# Binding a Hydrophobic Surface on a Bacterial Methyltransferase Domain

A surface made mostly of leucine, isoleucine, methionine and phenylalanine offers few hydrogen bonds or charges to guide a partner into place. Recognition there depends largely on fitting nonpolar shapes together. This was the problem posed by a site on a bacterial methyltransferase type 12 domain-containing protein. All structures and binding outcomes described here were computed, not measured.

Target sequence: MSTNYYDASEAWKQELDHEGYEHHCYSAEDLRKIKRLGRVWQKILQITQLTSPDRLFELGCGGGIHLSKLALNGFEVHGIDVSNGVVARAQNYLEEVSKFQPIKASVEVANIFDYQSSESYDMCFHVGVIEHFLELSQRQQIWDKLYSLTKPGGWIVSVVPCGKHFMRKMIRDKGIGGYNIPEIDYSCASHRKEFEHIGLTSIHTLSHNYFSFLAAHPSRLISQILYPLLFIGGNILMPHIPLSESVKERCAASLIVIGKKIL

Starting minibinder, 76 residues: SKDEKEDEKLVYSFMKLLFQFVTGDIKKKELIKEFKKISKKDKKHMKKLKKNGKPNIGLSILFGFFKLLKFVLVNF

Predicted starting complex, target first:
């Protein structure tokens, strides 16, 4: 066991064992909201051509919000998280969802570094996990594990904060967008290199989430008026603006990187 | 190009100013004042692009969107 580098798995376990990532489904209206695929998942599914009942794996699944959405859309999903408390909350949440619509979803407590499974998946993904492993060797071990869990011809999908955002430091100094867990600054280029290194092909990089920093306005009334405008601006307007992809990356809060495992 | 760099600068300027207001770093009077300064630069730049036969309709729409966001932030 190395004493010289940060263990993000243990930091997240300490942060989340008692609270955080608690979700609920109490009504059919809640279910309809959960089931609706957002632009991120629509783009991922368009690129990958994944369809029901394909099998999906989530690393660091949290309270199961992505798992529930994908399961309600007909996928078979499995997620792991290091936090006992988070997994317990995810299990309860998925049970609530299942009362309204049958789903194929499961979660378990596990650390990716010693995770063992005979199962293979059509896609392995994470949202906000890999960037917390500060050492390249740790990230390479995680990529290797996800690669081994992915079927030949399957996909790995990574969603991370954009390290090239022109206000990156200012946004982080304000505490916007996360917990006090250290992270590296990915670019599209640097993330692509990590995918190329493990042998992924058909690599797509997407800049995403251009106006989320404005949604933090303290007035509830202003936030309600702004939110639909920010959605339109970020998801409809900004992708079609004739700015270079480099400028768009610098305006993006997050990146989506998609790679294919060879047959 | 020089025009693409000015496009970038204007986009960053509007976004940074709106962020500074939302986080409380500047107040409403300062937002209005600074937004007006950036908007004058925007108008001059867009006039130059049109004169050179290179109008950028998409960028004009984006700058109009920033003006709408500012309007909401100031009046509500």
């Amino acid at each position: 066991m190395s004493t010289n580098y940060y263990d993000a798995s243990e930091a997240w376990k300490q942060e989340l064992d008692h609270e955080g990532y608690e979700h609920h489904c109490y009504s059919a209206e809640d279910l309809r909201k959960i089931k609706r695929l957002g632009r991120v998942w629509q783009k991922i599914l368009q690129i990958t051509q994944l369809t029901s009942p394909d099998r999906l794996f989530e690393l660091g699944c949290g309270g199961g919000i992505h798992l529930s959405k994908l399961a309600l859309n007909g996928f078979e999903v499995h997620g792991i998280d290091v936090s006992n408390g988070v997994v317990a909350r995810a299990q309860n949440y998925l049970e609530e969802v299942s009362k309204f619509q049958p789903i194929k979803a499961s979660v378990e407590v596990a650390n990716i570094f010693d995770y063992q499974s005979s199962e293979s998946y059509d896609m392995c993904f994470h949202v906000g996990v890999i960037e917390h492993f500060l050492e390249l060797s740790q990230r390479q071990q995680i990529w290797d594990k996800l690669y081994s869990l992915t079927k030949p011809g399957g996909w790995i999908v990574s969603v991370v904060p954009c390290g090239k955002h022109f206000m990156r430091k200012m946004i982080r100094d304000k505490g916007i967008g996360g917990y006090n867990i250290p992270e590296i600054d990915y670019s599209c280029a640097s993330h692509r290199k990590e995918f190329e290194h493990i042998g992924l092909t058909s690599i797509h990089t997407l800049s995403h989430n251009y106006f989320s920093f404005l949604a933090a306005h303290p007035s509830r009334l202003i936030s309600q008026i702004l939110y639909p405008l920010l959605f339109i601006g970020g998801n409809i307007l900004m992708p079609h603006i004739p700015l270079s992809e480099s400028v768009k990356e610098r305006c993006a809060a997050s990146l989506i990187v998609i790679g294919k495992k060879i047959l | 190009s020089k025009d693409e760099k000015e496009d970038e600068k204007l986009v960053y300027s509007f976004m940074k100013l709106l962020f500074q207001f939302v986080t409380g770093d500047i107040k409403k009077k300062e937002l209005i004042k600074e937004f007006k300064k950036i908007s004058k630069k925007d108008k001059k730049h867009m006039k130059k692009l049109k004169k050179n036969g290179k109008p950028n309709i998409g960028l004009s729409i984006l700058f109009g969107f920033f003006k709408l966001l500012k309007f909401v932030l100031v009046n509500f």

The binder met the site with its first and third helices. Helix 1 lay across target residues including Phe166, Met167, Phe213 and Leu214, while helix 3 followed a nonpolar stretch from the target's Ile225 to Leu243. In each round, a variant of the best design so far was compared with that design, and only mutations from a better variant were carried forward.

## Helix 3 and the middle of helix 1

The first round introduced G58V in helix 3, which was predicted to be harmful. The binder's Gly58 had only grazed Ile241 and Pro242 in a target loop, whereas valine rested against both. Elsewhere, binder Lys16 reached target Phe166, but binder Ile61 lost target Leu237. A branched side chain so near the loop may have displaced the helix. Glycine stayed.

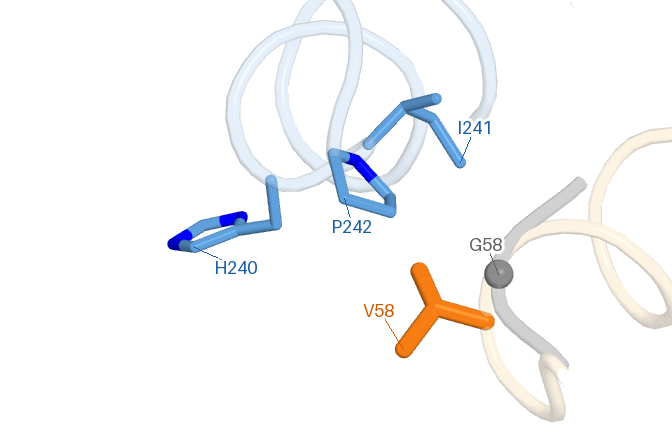
G58V beside target Ile241 and Pro242, with the old residue in gray, the new side chain in orange and the target's residues in blue. Here and below, any dashes link polar atoms that lie close in one sampled model; some don't hold up in repeat predictions, and the text doesn't count them.

One turn along, L62F was predicted to be harmless but brought no gain, so it was not kept. Phenylalanine retained leucine's contacts with target Met238 and Ile241 and added Phe211 and Leu237. However, binder Ile61, Phe66 and Leu69 parted from target Leu237, Phe211 and Leu230, respectively. The larger ring seemed to redistribute the packing without improving it.

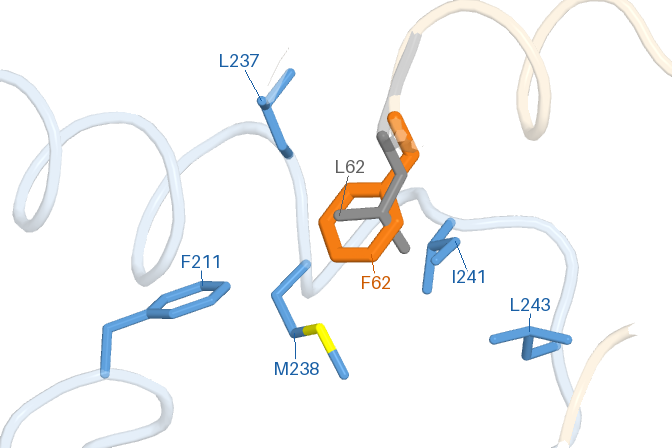
L62F among target Phe211, Leu237, Met238 and Ile241.

In helix 1, the mutation K16W came out as harmful in the prediction. Lysine had lain against target Met167, and tryptophan covered both Met167 and Met170. Aromatic rings often pair well with methionine, so these contacts did not explain the result. The loss of a flexible, charged side chain may have mattered, and lysine was retained.

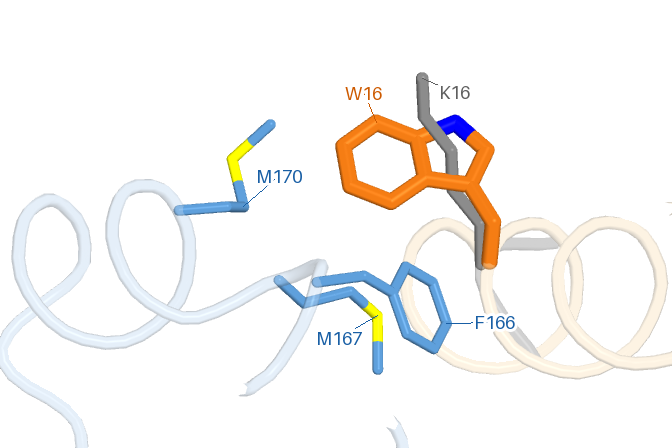
K16W near target Phe166, Met167 and Met170.

L69I, in helix 3, was predicted to be helpful. Leucine had touched target Leu229 and Leu230, while isoleucine kept Leu229 and exchanged Leu230 for Leu226. The two side chains have the same size and similar hydrophobicity, which suggested that moving the branch point gave a better fit to this leucine-rich target helix. The variant became the best design so far.

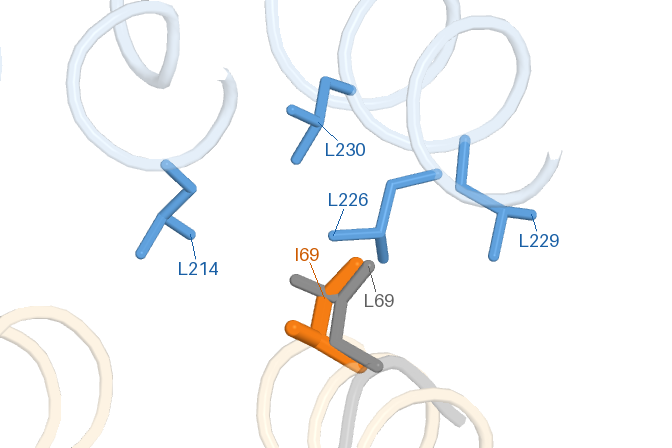
L69I facing target Leu214, Leu226, Leu229 and Leu230.

The next round shortened a helix 1 side chain with L18V, a change predicted to be very harmful. Valine still met target Leu214, as leucine had, but the surroundings shifted. Binder Phe19 gained Leu214 while binder Val22 lost it, and binder Lys16 came away from target Met170. Leucine's longer reach, or its greater preference for a helix, may have kept this segment properly seated.

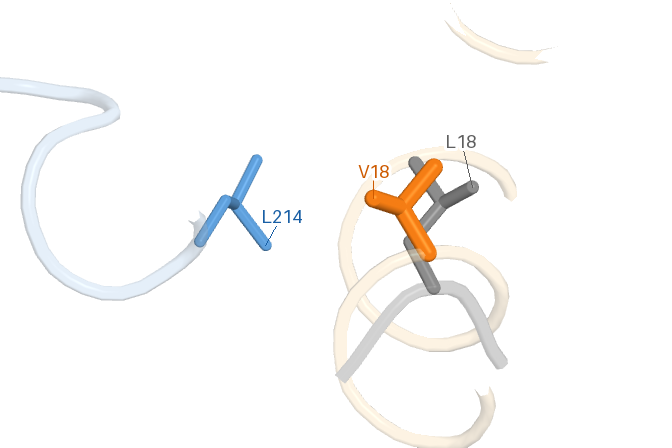
L18V next to target Leu214.

## The methionine patch and the margins of the site

F19Y and L59V were made together, and the pair was predicted to be harmful. Binder Phe19 had nestled among target Met167, Met170, Ile171, Lys174, Ile176 and Phe213. Tyrosine formed a hydrogen bond to target His165 and picked up Phe166 and Leu214, but left Ile171, Lys174 and Ile176. In helix 3, Val59 settled against target Pro242 and Leu243, where leucine had only brushed Leu243. The hydroxyl may have drawn the ring out of a favorable nonpolar setting, although the effects of the two mutations could not be separated. Neither was kept.

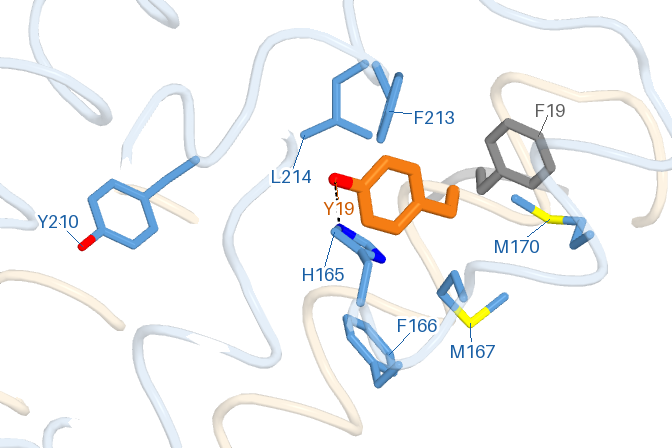
F19Y with target His165, Phe166, Met167, Met170, Phe213 and Leu214.

For Q20R combined with L73P, the predicted effect was severely harmful. Binder Gln20 had made glancing contact with target Met170, and arginine found no lasting partner. At binder position 73, leucine had rested on target Leu226, whereas proline met Ile225. New contacts appeared, including a hydrogen bond from binder Asn56 to the backbone of target Pro242, but binder Ile61 and Phe65 lost target Leu237 and Phe211, respectively. Proline lacks the amide hydrogen that a helix uses, so distortion of helix 3 was a plausible cause, though L73P was not tested alone.

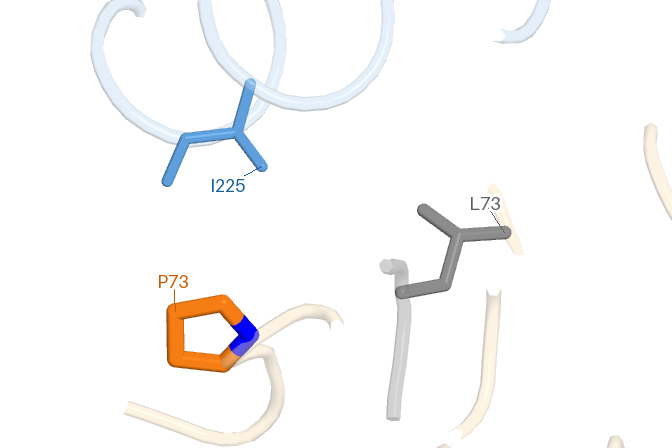
L73P near target Ile225, with the old binder laid onto the new pose.

V22T, near the end of helix 1, was predicted to be harmful. Valine had spanned target Leu214 and His217, and threonine held only His217. Because threonine has nearly the shape of valine, with a hydroxyl in place of a methyl group, the likely cost was added polarity beside the target's leucine. Valine remained.

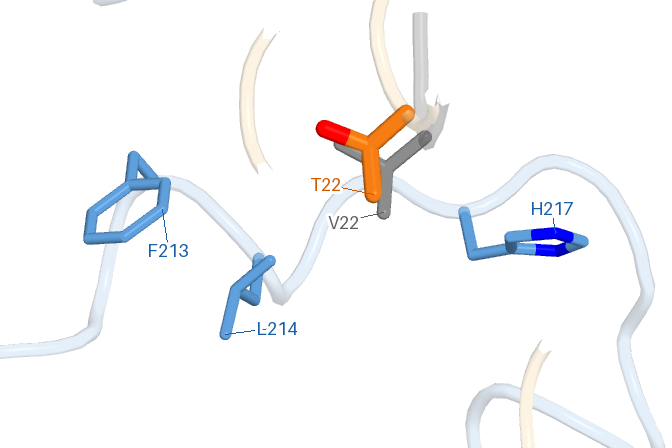
V22T beside target Phe213, Leu214 and His217.

Earlier in the same helix, V11I was a helpful mutation according to the prediction, and it joined L69I in the best design so far. Both valine and isoleucine leaned on target Phe166. Binder Tyr12 gained target Met167, binder Phe66 lost target Phe211, and binder Ile69 moved from target Leu226 and Leu229 to Leu230. The extra carbon may have filled space beside the Phe166 ring, although the scattered changes left the cause uncertain.

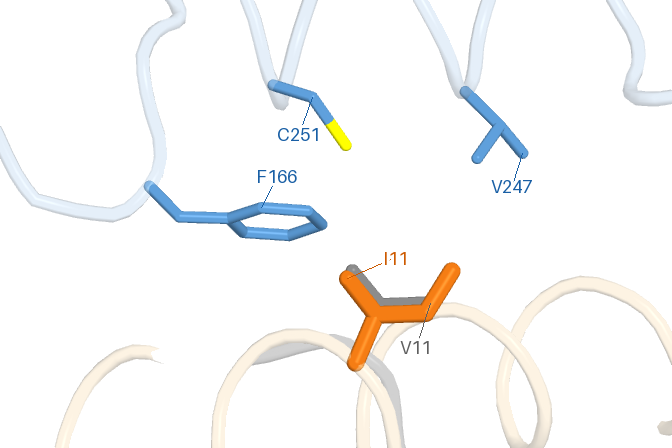
V11I with target Phe166, Val247 and Cys251.

## The aromatic side chains of helix 1

The prediction for F21H was neutral, with neither clear benefit nor clear harm. Phenylalanine had lain against target His217, which the smaller, more polar histidine scarcely reached. Binder Val22 gained target Ala216, and binder Ile69 recovered target Leu226 and Leu229. Close packing between position 21 and His217 thus appeared dispensable, but with nothing gained, Phe21 stayed.

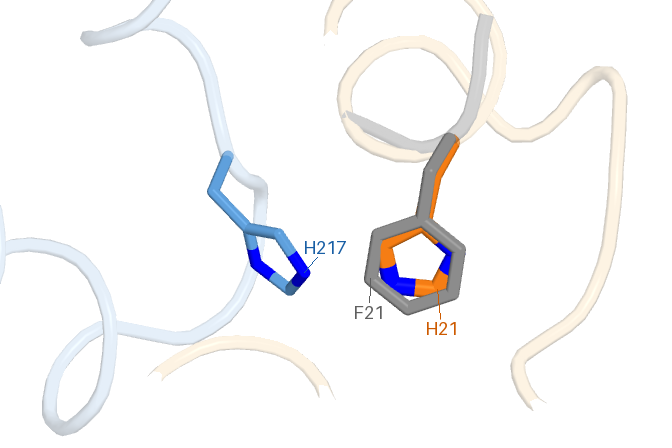
F21H alongside target His217.

F19G removed a side chain entirely and was predicted to be harmful. The ring had extended from target Met167 and Met170 to Ile171, Lys174, Ile176 and Phe213, while glycine only skimmed Met170, Phe213 and Leu214. Binder Tyr12, Lys16 and Leu18 lost contacts too. As a lone mutation, this gave direct support to the idea that Phe19 filled a nonpolar hollow and steadied its neighbors. The ring was retained.

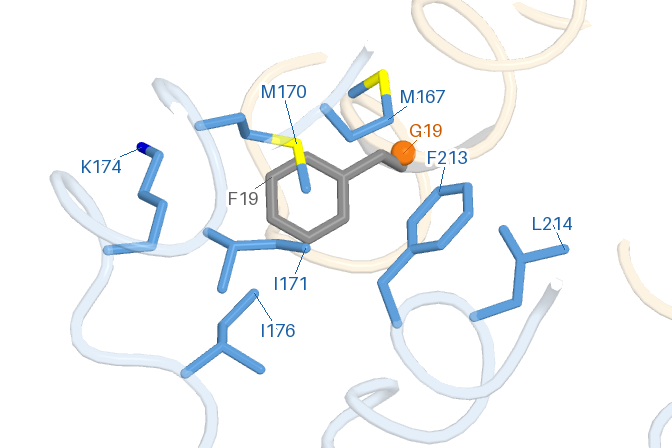
F19G amid target Met167, Met170, Ile171, Lys174, Ile176 and Phe213.

Enlarging a ring with Y12W was predicted to be harmless, though no improvement. Tyrosine had contacted target Phe166 and Met167, and tryptophan kept only Phe166, while binder Ile69 gained target Leu214. Either aromatic residue seemed able to cover Phe166 adequately, and the design continued with tyrosine.

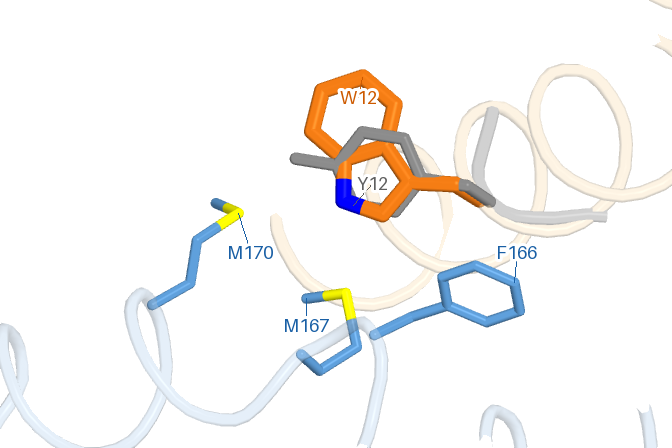
Y12W near target Phe166, Met167 and Met170.

## Along both contact helices

A round pairing D7E in helix 1 with V72H in helix 3 was predicted to be helpful. Neither aspartate nor glutamate at position 7 held a steady contact with the target. Val72 had sat against target Ile225 and Leu226, whereas histidine lay on Leu229. Binder Phe76 also reached target Leu221, and binder Ile69 left target Leu230. Glutamate favors helices more than aspartate does, and histidine may have reseated the end of helix 3, but neither mutation could be credited alone. Both entered the best design so far.

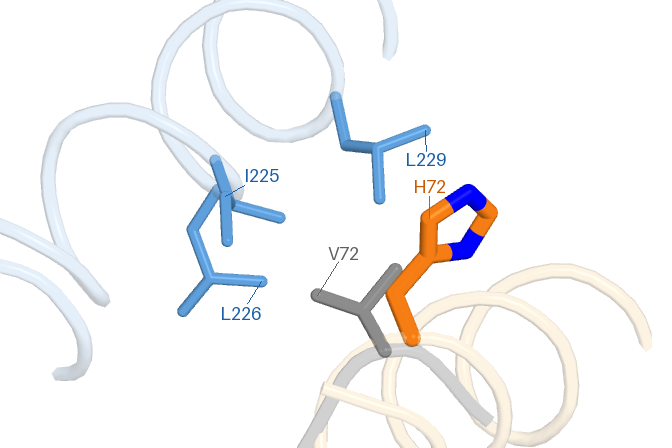
V72H facing target Ile225, Leu226 and Leu229.

Together, K16V and F19I were predicted to be very harmful. Binder Lys16 had rested on target Met170, with Phe19 in the adjacent hollow. The variant could not be placed reliably on the target, so there were no new contacts to interpret. Loss of the ring was consistent with the other results at position 19, and two residues branched at the beta carbon may also have weakened helix 1. The pair was discarded.

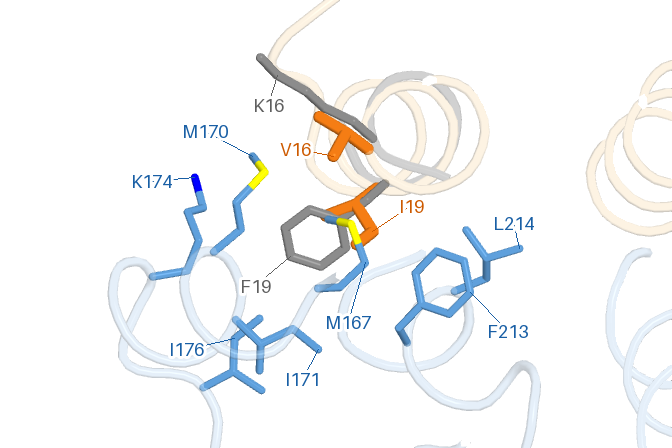
K16V and F19I near target Met167, Met170, Ile171 and Phe213, with the variant laid onto the earlier design's pose.

In helix 3, I61F had a harmful predicted effect. Phenylalanine touched the same target residues as isoleucine, Leu237 and Ile241. Binder Leu62 gained target Phe211 and Met238, and binder Met15 gained target Cys251, but binder Phe65 lost Leu237. The bulkier ring may have crowded Phe65, one turn away, without finding a new partner of its own. Isoleucine was kept.

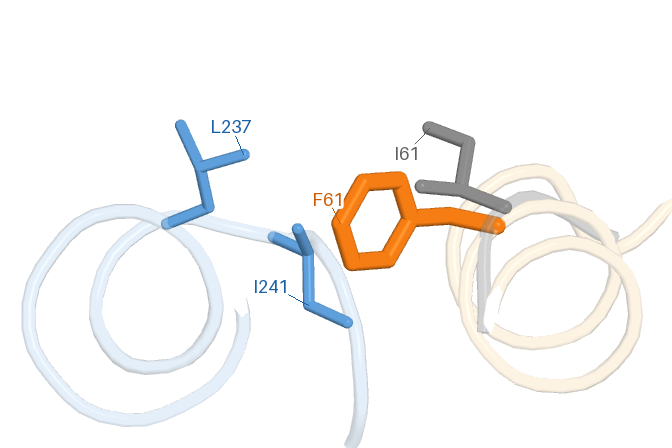
I61F against target Leu237 and Ile241.

M15I, in the middle of helix 1, was predicted to be strongly harmful. Methionine had reached among target Phe166, Met167 and Phe213, but isoleucine made only faint contact with Phe166, Leu243 and Cys251. Binder Tyr12 also lost target Met167, and gains elsewhere, including a backbone hydrogen bond between binder Val22 and target His217, did not compensate. A long, flexible side chain probably entered space that the shorter, branched isoleucine could not.

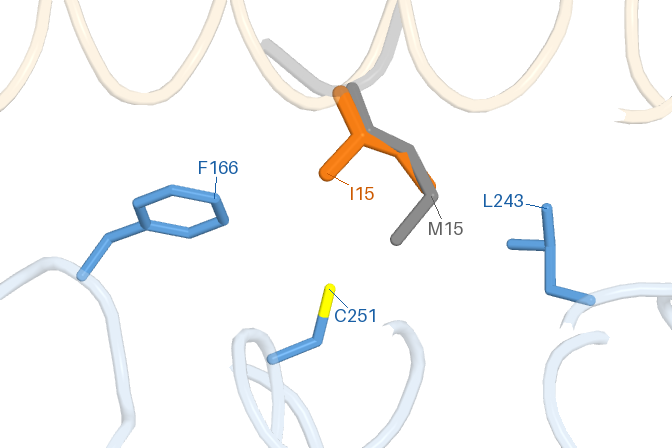
M15I with target Phe166, Leu243 and Cys251, with the old binder laid onto the new pose.

## The interface as a whole

The best design overall carried D7E, V11I, L69I and V72H. It was predicted to be far better than the starting design, and its interface was modelled with confidence.

Final sequence: SKDEKEEEKLIYSFMKLLFQFVTGDIKKKELIKEFKKISKKDKKHMKKLKKNGKPNIGLSILFGFFKLIKFHLVNF

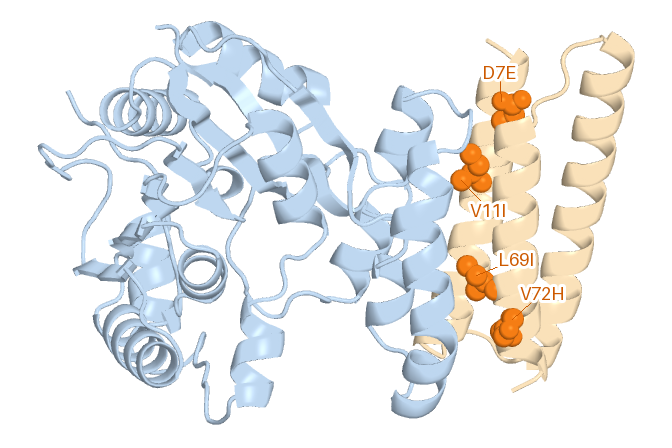
The whole final complex, with the target in pale blue, the binder in pale orange and the side chains that differ from the start as orange spheres.

On helix 1, the predictions favored a nonpolar ridge of particular shapes: flexible Met15 against target Phe166, Met167 and Phe213, and the ring of Phe19 in the hollow by target Met170 and Ile171. They also preferred isoleucine at binder position 11, lysine at 16, leucine at 18 and valine at 22. In the final model, salt bridges flanked this ridge, from binder Glu8 to target Arg250 and from binder Asp25 to target Lys174, though neither was tested by mutation.

On helix 3, the predictions favored glycine at 58 and isoleucine at 61 and 69, with His72 accompanied by Glu7 on helix 1. The unvaried Phe65 and the terminal Phe76 covered more of the target's nonpolar surface. Binder positions 12, 21 and 62 tolerated the replacements tried. The changes to avoid were shorter, beta-branched residues at 15 and 18, loss of the ring at 19, a hydroxyl at 22, added bulk at 16, 58 and 61, and probably proline within helix 3. On this surface, predicted binding appeared to depend more on how each side chain fitted than on how much of the target it touched.